The binder covers a surface of the NAD(P)-binding protein from Schizophyllum commune made of an exposed strand edge and the largely hydrophobic helical patches on either side of it.

Target sequence: MSEPVVYLISGANRGIGLTLVTELAKRPNTVVFAGARQPASATELNKLATANPGKVHIIPLVSADKENSFAAVKTIRETAGKLDVVIANAGVGTPLEFALEVAPETMLRHFDVNVNGPLVLFQATYPLLKESKIRKFVAVSTPAASIHTGSQWPGGTYAYSSTKAALNWVMRKLHRDFEDLG

Starting binder, a 91-residue miniprotein: GKLVPATAVFKPKLVGKADDPDADIEFTVTVESGKQKRTKSAIVPKKEFDNVSVEVDKKGNPFVPVDQDVPGSLALRVMADLFLEALDEIN

Structure prediction before any mutation:
């Protein structure tokens, strides 16, 4: 039996993040650290952790909070000794404000969560990922981020779509800069 | 080995007419790292979903809202399975 594959998922308390934890928990030889902003109120995630002791760990993880992100990674190292796959899934998509009404504060908050968040998480997780033979860092994005196609969609997606496009750019740059570290 | 920085995109799409009870939903997940791309798809009859909302945009194009916070959602499970399959294959 080889060493377990260890996952970290941000935004794991709902939606696709929670679903990923659920499916990963069914895999043999797999450990999942499920990041949530408020672990105590993450009802479904707590049920999963209780049902899967030693396999599903809930960890406080707040997007773009550098000290919290580094503390989360310290906990992962102390608990599992490794980290193989990071899924940067935490994000915001509201409020949906139209062009004449979208506030600069809304734009900045989306950028912080959707762009700074994954990048800070990369910074925190990189030392463990470098030690892994798997070394995957995946950011969840959206088709709405397409400059050409996404601008065709209805709704006030100025903050959401623009920041996901910025995330896409950051992820391509990371690929270029870290592809040859091995 | 190499570090694998990637993006994942989920694209549920209605196949057929929005008001057709026999329409299908095509779920596509793409994981992309540099020039590498892994795309996984599944087509499931729309009637199989108890709790998936299908909405229609101003151009008449059906879409599935991404923010579905429903525990046990079949749509989310299909997309998660496709995502994990694509993620397992990317290098």
């Amino acid at each position: 039996m080889s060493e377990p594959v260890v996952y970290l998922i941000s935004g794991a308390n709902r939606g696709i993040g929670l679903t990923l934890v659920t499916e990963l928990a069914k895999r043999p030889n797999t450990v999942v650290f499920a990041g949530a902003r408020q672990p105590a109120s993450a009802t479904e995630l707590n049920k999963l952790a209780t049902a899967n002791p030693g396999k599903v760990h809930i960890i406080p993880l707040v997007s773009a909070d550098k000290e919290n992100s580094f503390a989360a990674v310290k906990t992962i190292r102390e608990t599992a000794g490794k980290l193989d796959v990071v899924i940067a899934n935490a994000g915001v998509g509201t409020p949906l404000e139209f062009a004449l009404e979208v506030a600069p504060e809304t734009m900045l908050r989306h950028f912080d969560v959707n762009v700074n968040g994954p990048l800070v998480l990369f910074q925190a997780t990189y030392p463990l990922l470098k030690e892994s033979k798997i070394r995957k860092f995946v950011a969840v994005s959206t088709p709405a981020a397409s400059i050409h196609t996404g601008s065709q969609w209805p709704g006030g997606t100025y903050a959401y779509s623009s920041t996901k496009a910025a995330l896409n750019w950051v992820m391509r740059k990371l690929h270029r800069d870290f592809e040859d570290l091995g | 080995g190499k570090l694998v920085p990637a993006t994942a995109v989920f694209k549920p799409k209605l196949v057929g007419k929005a008001d057709d009870p026999d329409a299908d939903i095509e779920f596509t997940v793409t994981v992309e790292s540099g020039k590498q791309k892994r795309t996984k798809s599944a087509i499931v009859p729309k009637k199989e979903f108890d709790n998936v909302s299908v909405e229609v945009d101003k151009k008449g194009n059906p879409f599935v809202p991404v923010d579905q916070d429903v525990p046990g959602s079949l749509a989310l499970r299909v997309m998660a399975d496709l995502f994990l399959e694509a993620l397992d294959e990317i290098n």

The binder's first strand pairs with target residues Arg135 to Ser141. On one side, its helix lies against target Ile16, Thr19 and Leu20; on the other, its N-terminal residues meet target Phe122, Leu174 and Phe178. All structures and binding outcomes described here are computational predictions, not measurements. Each mutant is built on and compared with the best design so far, called the reference.

The predicted consequence of F63Y with D81N is preserved binding. In the binder's helix, Asn81 replaces a like-charge encounter with target Glu23 by a hydrogen bond, while strand position 63 makes no stable contact either way. Loss of the salt bridge from binder Asp67 to target Arg14 may offset any benefit. The starting design remains the reference.

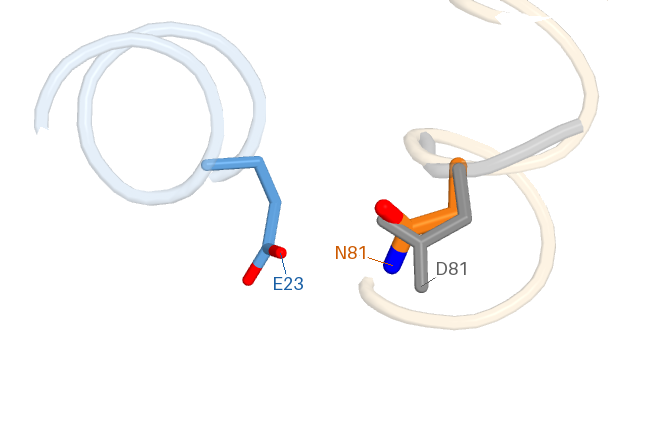
D81N beside target Glu23, with the old side chain gray, the new one orange and target residues blue. Each close-up shows one of several predicted models, with close polar atoms joined by dashes; the text follows the consensus of the predictions, so the two can differ.

Under L3Y and M79Y, the interface is expected to become stronger. Tyr3, in the binder's N-terminal loop, keeps leucine's contacts with target Phe122, Leu129, Arg135 and Phe178 and adds Tyr126, suggesting that a ring fills this aromatic patch better. Helix position 79 still only grazes target Ile16, but binder Val66 and Asp67 gain backbone hydrogen bonds to target Ile16 and Arg14, respectively. Both mutations are carried forward.

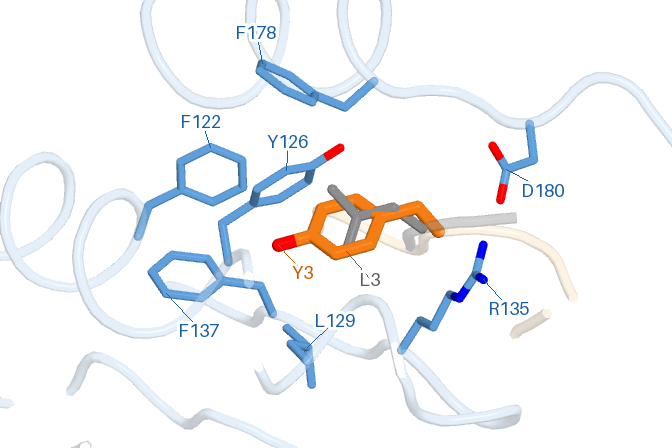
L3Y among target Phe122, Tyr126, Leu129 and Phe178.

The P5V, F10R, D69A and R77E substitutions reduce predicted affinity. Arginine at binder strand position 10 gives up phenylalanine's hydrophobic packing against target Ile16 and Val140, a plausible cause, and loop residue Ala69 releases target Arg14. Binder positions 5 and 77 keep much the same contacts.

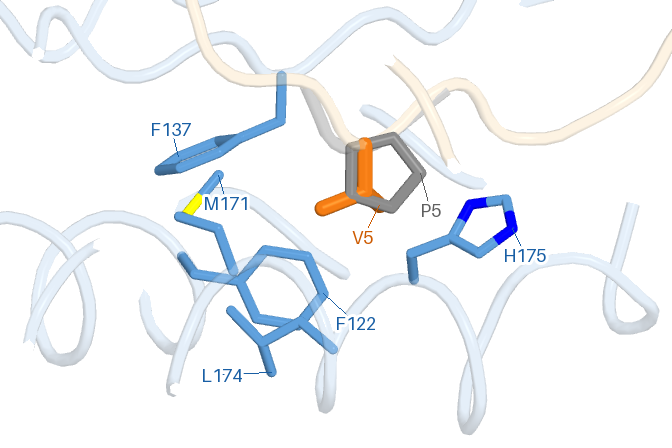
P5V near target Met171, Leu174 and His175.

For the F10H and K11G mutant, modelled binding deteriorates sharply. The more polar His10 leaves target Ile16 and Val140 for Pro143, which binder position 11 no longer holds. Backbone bonds also disappear earlier in the strand, so losing an anchor and adding a flexible glycine may loosen the pairing.

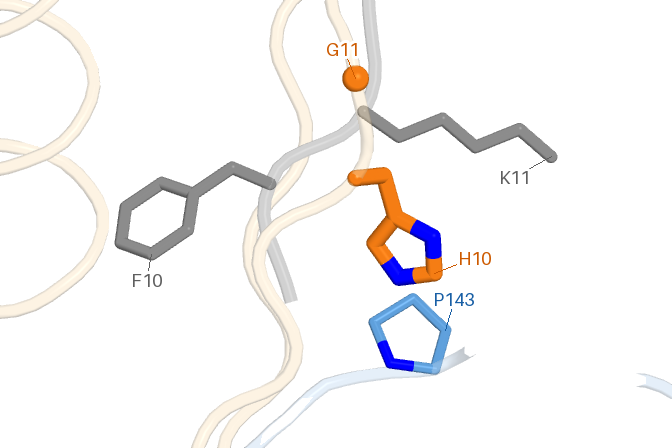
F10H and K11G near target Pro143, with the old binder laid onto the new pose.

Y3D, P5L, L76N and A80Q give what is predicted to be a far poorer binder than the reference. Binder Asp3 forms a salt bridge with target Arg135 but abandons the aromatic patch, part of which Leu5 now reaches. In the binder's helix, Asn76 and Gln80 retain their neighbours but bring polar amides against target Ile16 and Leu20, where burial is probably costly.

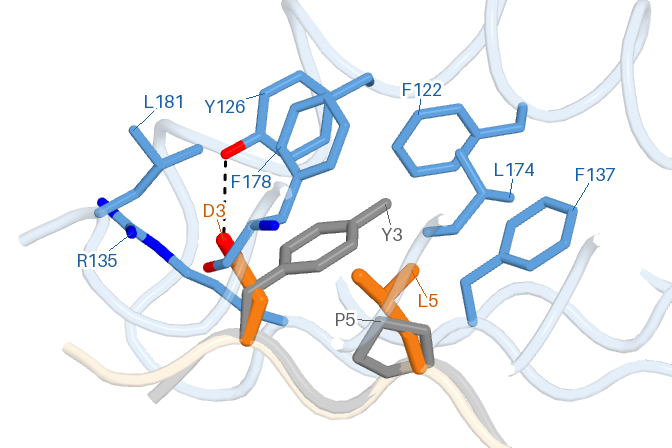
Y3D and P5L with target Phe122, Tyr126, Arg135 and Phe178.

The computed consequence of F10W with L76Y is greatly weakened binding. Binder Trp10 keeps target Ile16 but loses Val140, while Tyr76 touches the same residues as leucine did. Binder Val66 also loses its hold on target Ile16, suggesting that the larger rings crowd this corner.

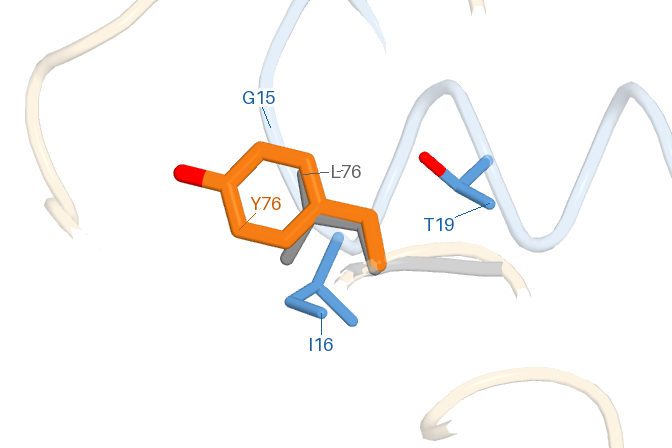
L76Y against target Gly15, Ile16 and Thr19.

Under V4I, D67E, Q68M and L87Q, the interface is expected to become much weaker. In the binder's loop, Glu67 loses both the salt bridge and the hydrogen bond to target Arg14, and Met68 loses a backbone bond to target Gly15. Helix residue Gln87 hydrogen bonds to target Lys136 but forfeits hydrophobic packing against target Ile87. Binder Ile4 preserves the strand pairing.

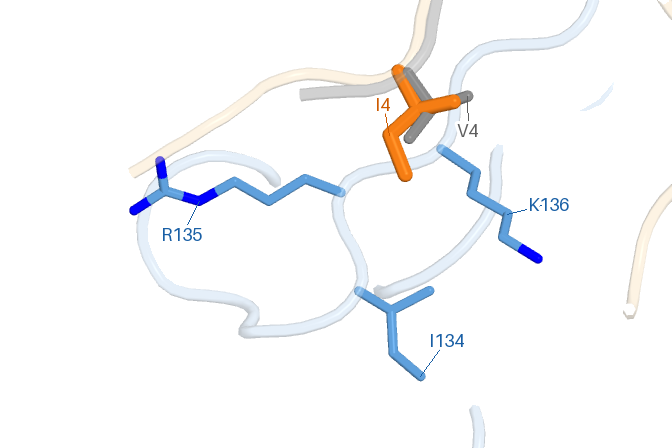
V4I alongside target Ile134, Arg135 and Lys136.

The D67E and I90Y substitutions greatly reduce predicted affinity. Binder Glu67 again disengages from target Arg14 despite its unchanged charge, implying that side-chain geometry matters here. Near the binder's C-terminus, Tyr90 loses the backbone bond to target Lys136, so either mutation could be responsible.

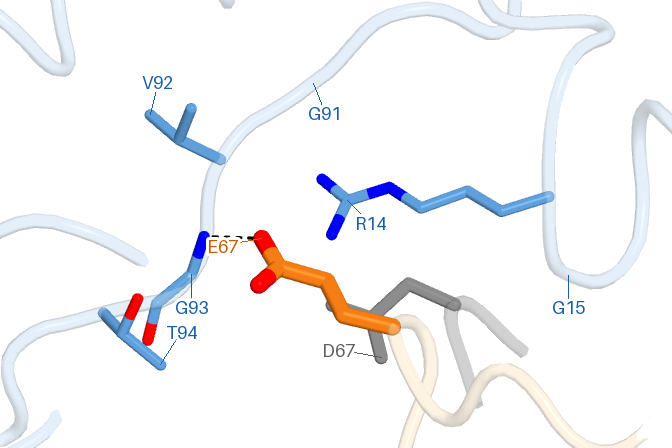
D67E near target Arg14, Gly15 and Gly91 to Thr94.

For the K2H, A6F, V9Y and D81V mutant, computed binding deteriorates. Binder His2 gains a hydrogen bond to target Glu179, Val81 removes the like charge beside target Glu23, and strand positions 6 and 9 keep their partners. However, binder Val4 loses its backbone bonds to target Arg135 and Phe137, perhaps because the added bulk shifts the strand.

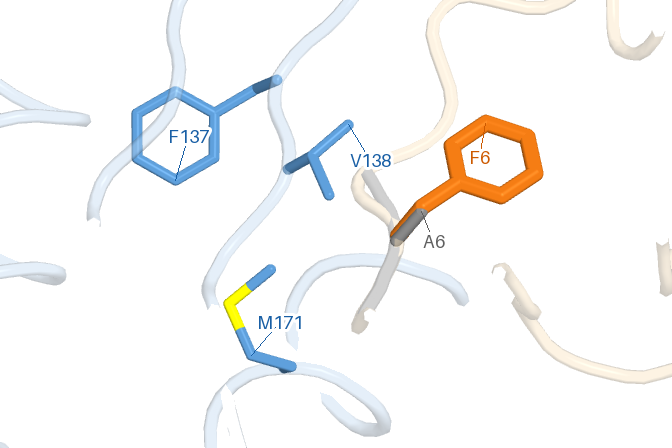
A6F beside target Phe137, Val138 and Met171.

With Y3V, D67N, R77L and D81N, the design is predicted to bind less well than the reference. The short binder Val3 reaches only Tyr126 in the target's aromatic patch, and neutral Asn67 lets go of target Arg14. New contacts from helix residues Leu77 and Asn81 to target Glu23 apparently cannot compensate.

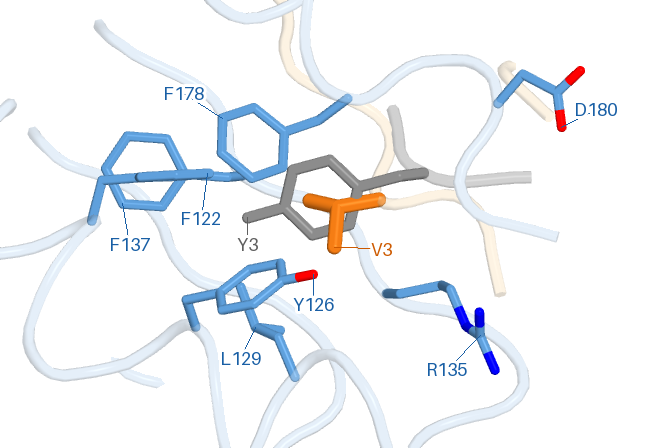
Y3V among target Phe122, Tyr126, Leu129 and Phe178.

The predicted consequence of V66Y with Y79N is weakened binding. Binder Tyr66 loses valine's packing and backbone bond with target Ile16, possibly because the ring is too large for the loop to lie close. Binder position 79 remains at the fringe of the interface.

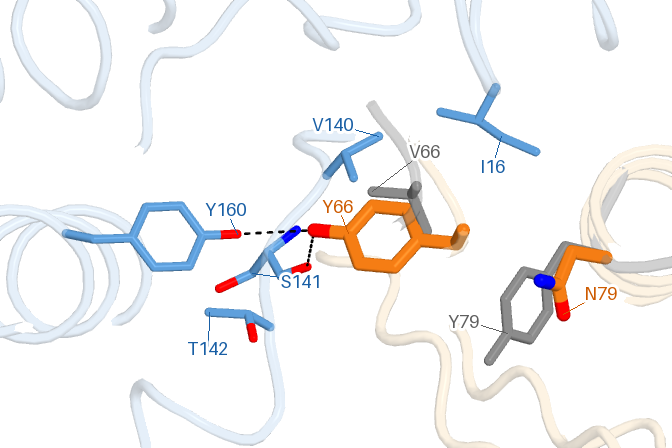
V66Y and Y79N near target Ile16, Val140 and Tyr160.

Under K2V, A8N, A80R and L84V, the interface is expected to become far weaker. The mutant cannot be placed reliably on the target, so its contacts are unknown. In the reference, binder Lys2 is peripheral, Ala8 pairs with target Ala139 and Ser141, and Ala80 and Leu84 rest on target Leu20. Large polar replacements for the two alanines may simply not fit.

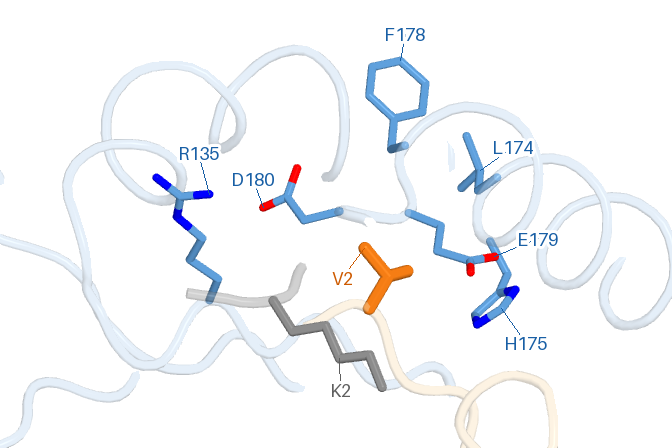
K2V near target Arg135, Glu179 and Asp180, with the mutant laid onto the reference pose.

The P5R and A8M substitutions reduce modelled affinity. Binder Arg5 leaves target Leu174 and His175 and approaches the like charge of Arg172. Binder Met8 packs against target Ile16 and Val140 but loses its backbone pairing. Binder Lys2 now pairs with target Phe137, suggesting that the strand has slipped out of register.

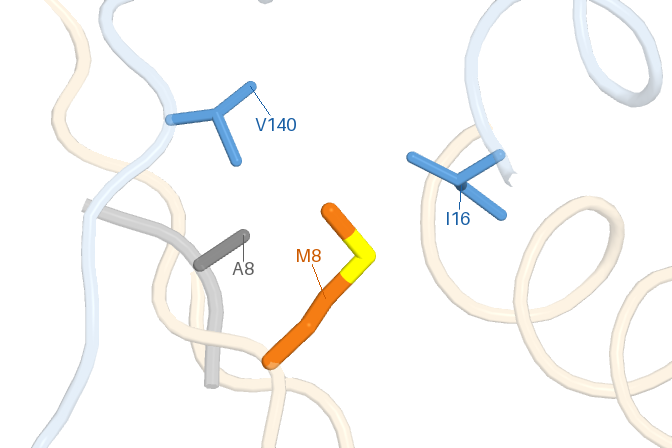
A8M beside target Ile16 and Val140, with the old binder laid onto the new pose.

For the P5V, S33T, F63Y and D81N mutant, predicted binding improves. Binder Val5 keeps proline's contacts with target Leu174 and His175, and valine generally suits a strand better. Loop residue Thr33 settles against target His175, which serine only brushed, while binder Lys35 gains a salt bridge and Tyr3 a backbone bond to target Glu179. Binder Asn81 rests against target Glu23 without repulsion, Tyr63 makes no lasting contact, and Gln68 loses its bond to target Gly15. Because F63Y with D81N was neutral earlier, P5V and S33T are the likelier contributors, although neither is isolated. All four enter the reference.

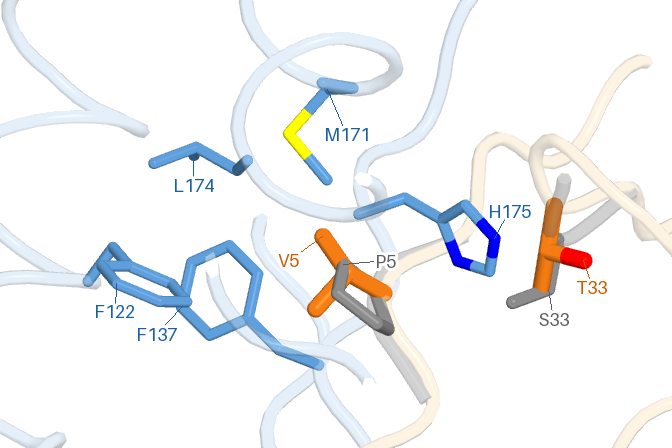
P5V and S33T near target Met171, Leu174 and His175.

Y3L, T7V, G34A and A80V yield a poorer predicted binder than the reference. Binder Leu3 still occupies the aromatic patch, while strand residue Val7, loop residue Ala34 and helix residue Val80 add packing against target Asn168, His175 and Glu23, respectively. These contacts do not explain the decline.

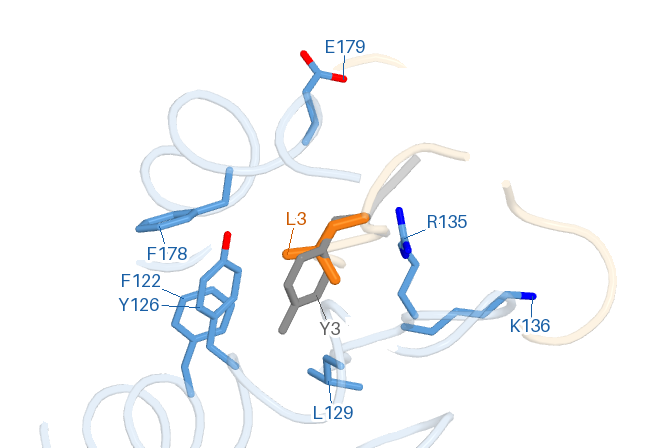
Y3L among target Phe122, Tyr126, Leu129 and Phe178.

The computed consequence of K11L with D69N is weakened binding. Binder Leu11 still meets target Pro143, and Asn69 still meets target Arg14. Removing a negative charge near that arginine may cost some attraction, but the contacts show no clear cause.

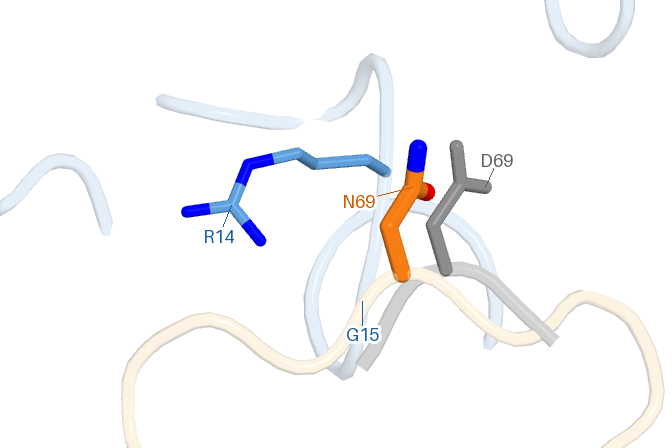
D69N beside target Arg14 and Gly15.

The best design carries L3Y, P5V, S33T, F63Y, M79Y and D81N. It is predicted to bind far better than the starting design, with a confidently modelled interface.

Final sequence: GKYVVATAVFKPKLVGKADDPDADIEFTVTVETGKQKRTKSAIVPKKEFDNVSVEVDKKGNPYVPVDQDVPGSLALRVYANLFLEALDEIN

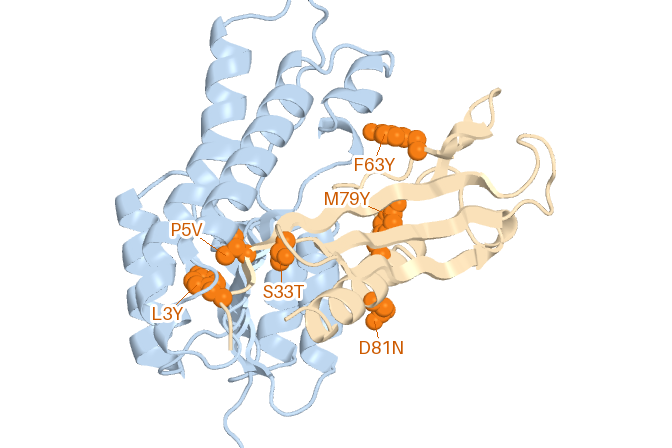
The final complex, with the target pale blue, the binder pale orange and side chains that differ from the start as orange spheres.

The predictions favor a binder whose positions 4, 6 and 8 pair in register with target Arg135 to Ser141, with alanines at 6 and 8. Around this strand they favor binder Tyr3 in the aromatic patch, Phe10 against target Ile16 and Val140, and compact branched residues at 5 and 33 beside target His175. The binder's helix is best kept hydrophobic at 76, 80, 83, 84 and 87, with position 80 small, while Val66 and Asp67 hold the adjacent loop against target Ile16 and Arg14. At the rim, binder Glu32, Lys35 and Asp88 complement target Arg172, Glu179 and Arg27. Since no mutation is tested alone, these preferences are inferences. On the same evidence, the changes to avoid are bulk at binder positions 6, 8, 66 and 80, short side chains at 3, polar groups on the helix's buried face, and replacement of Phe10 or Asp67, even by close chemical relatives.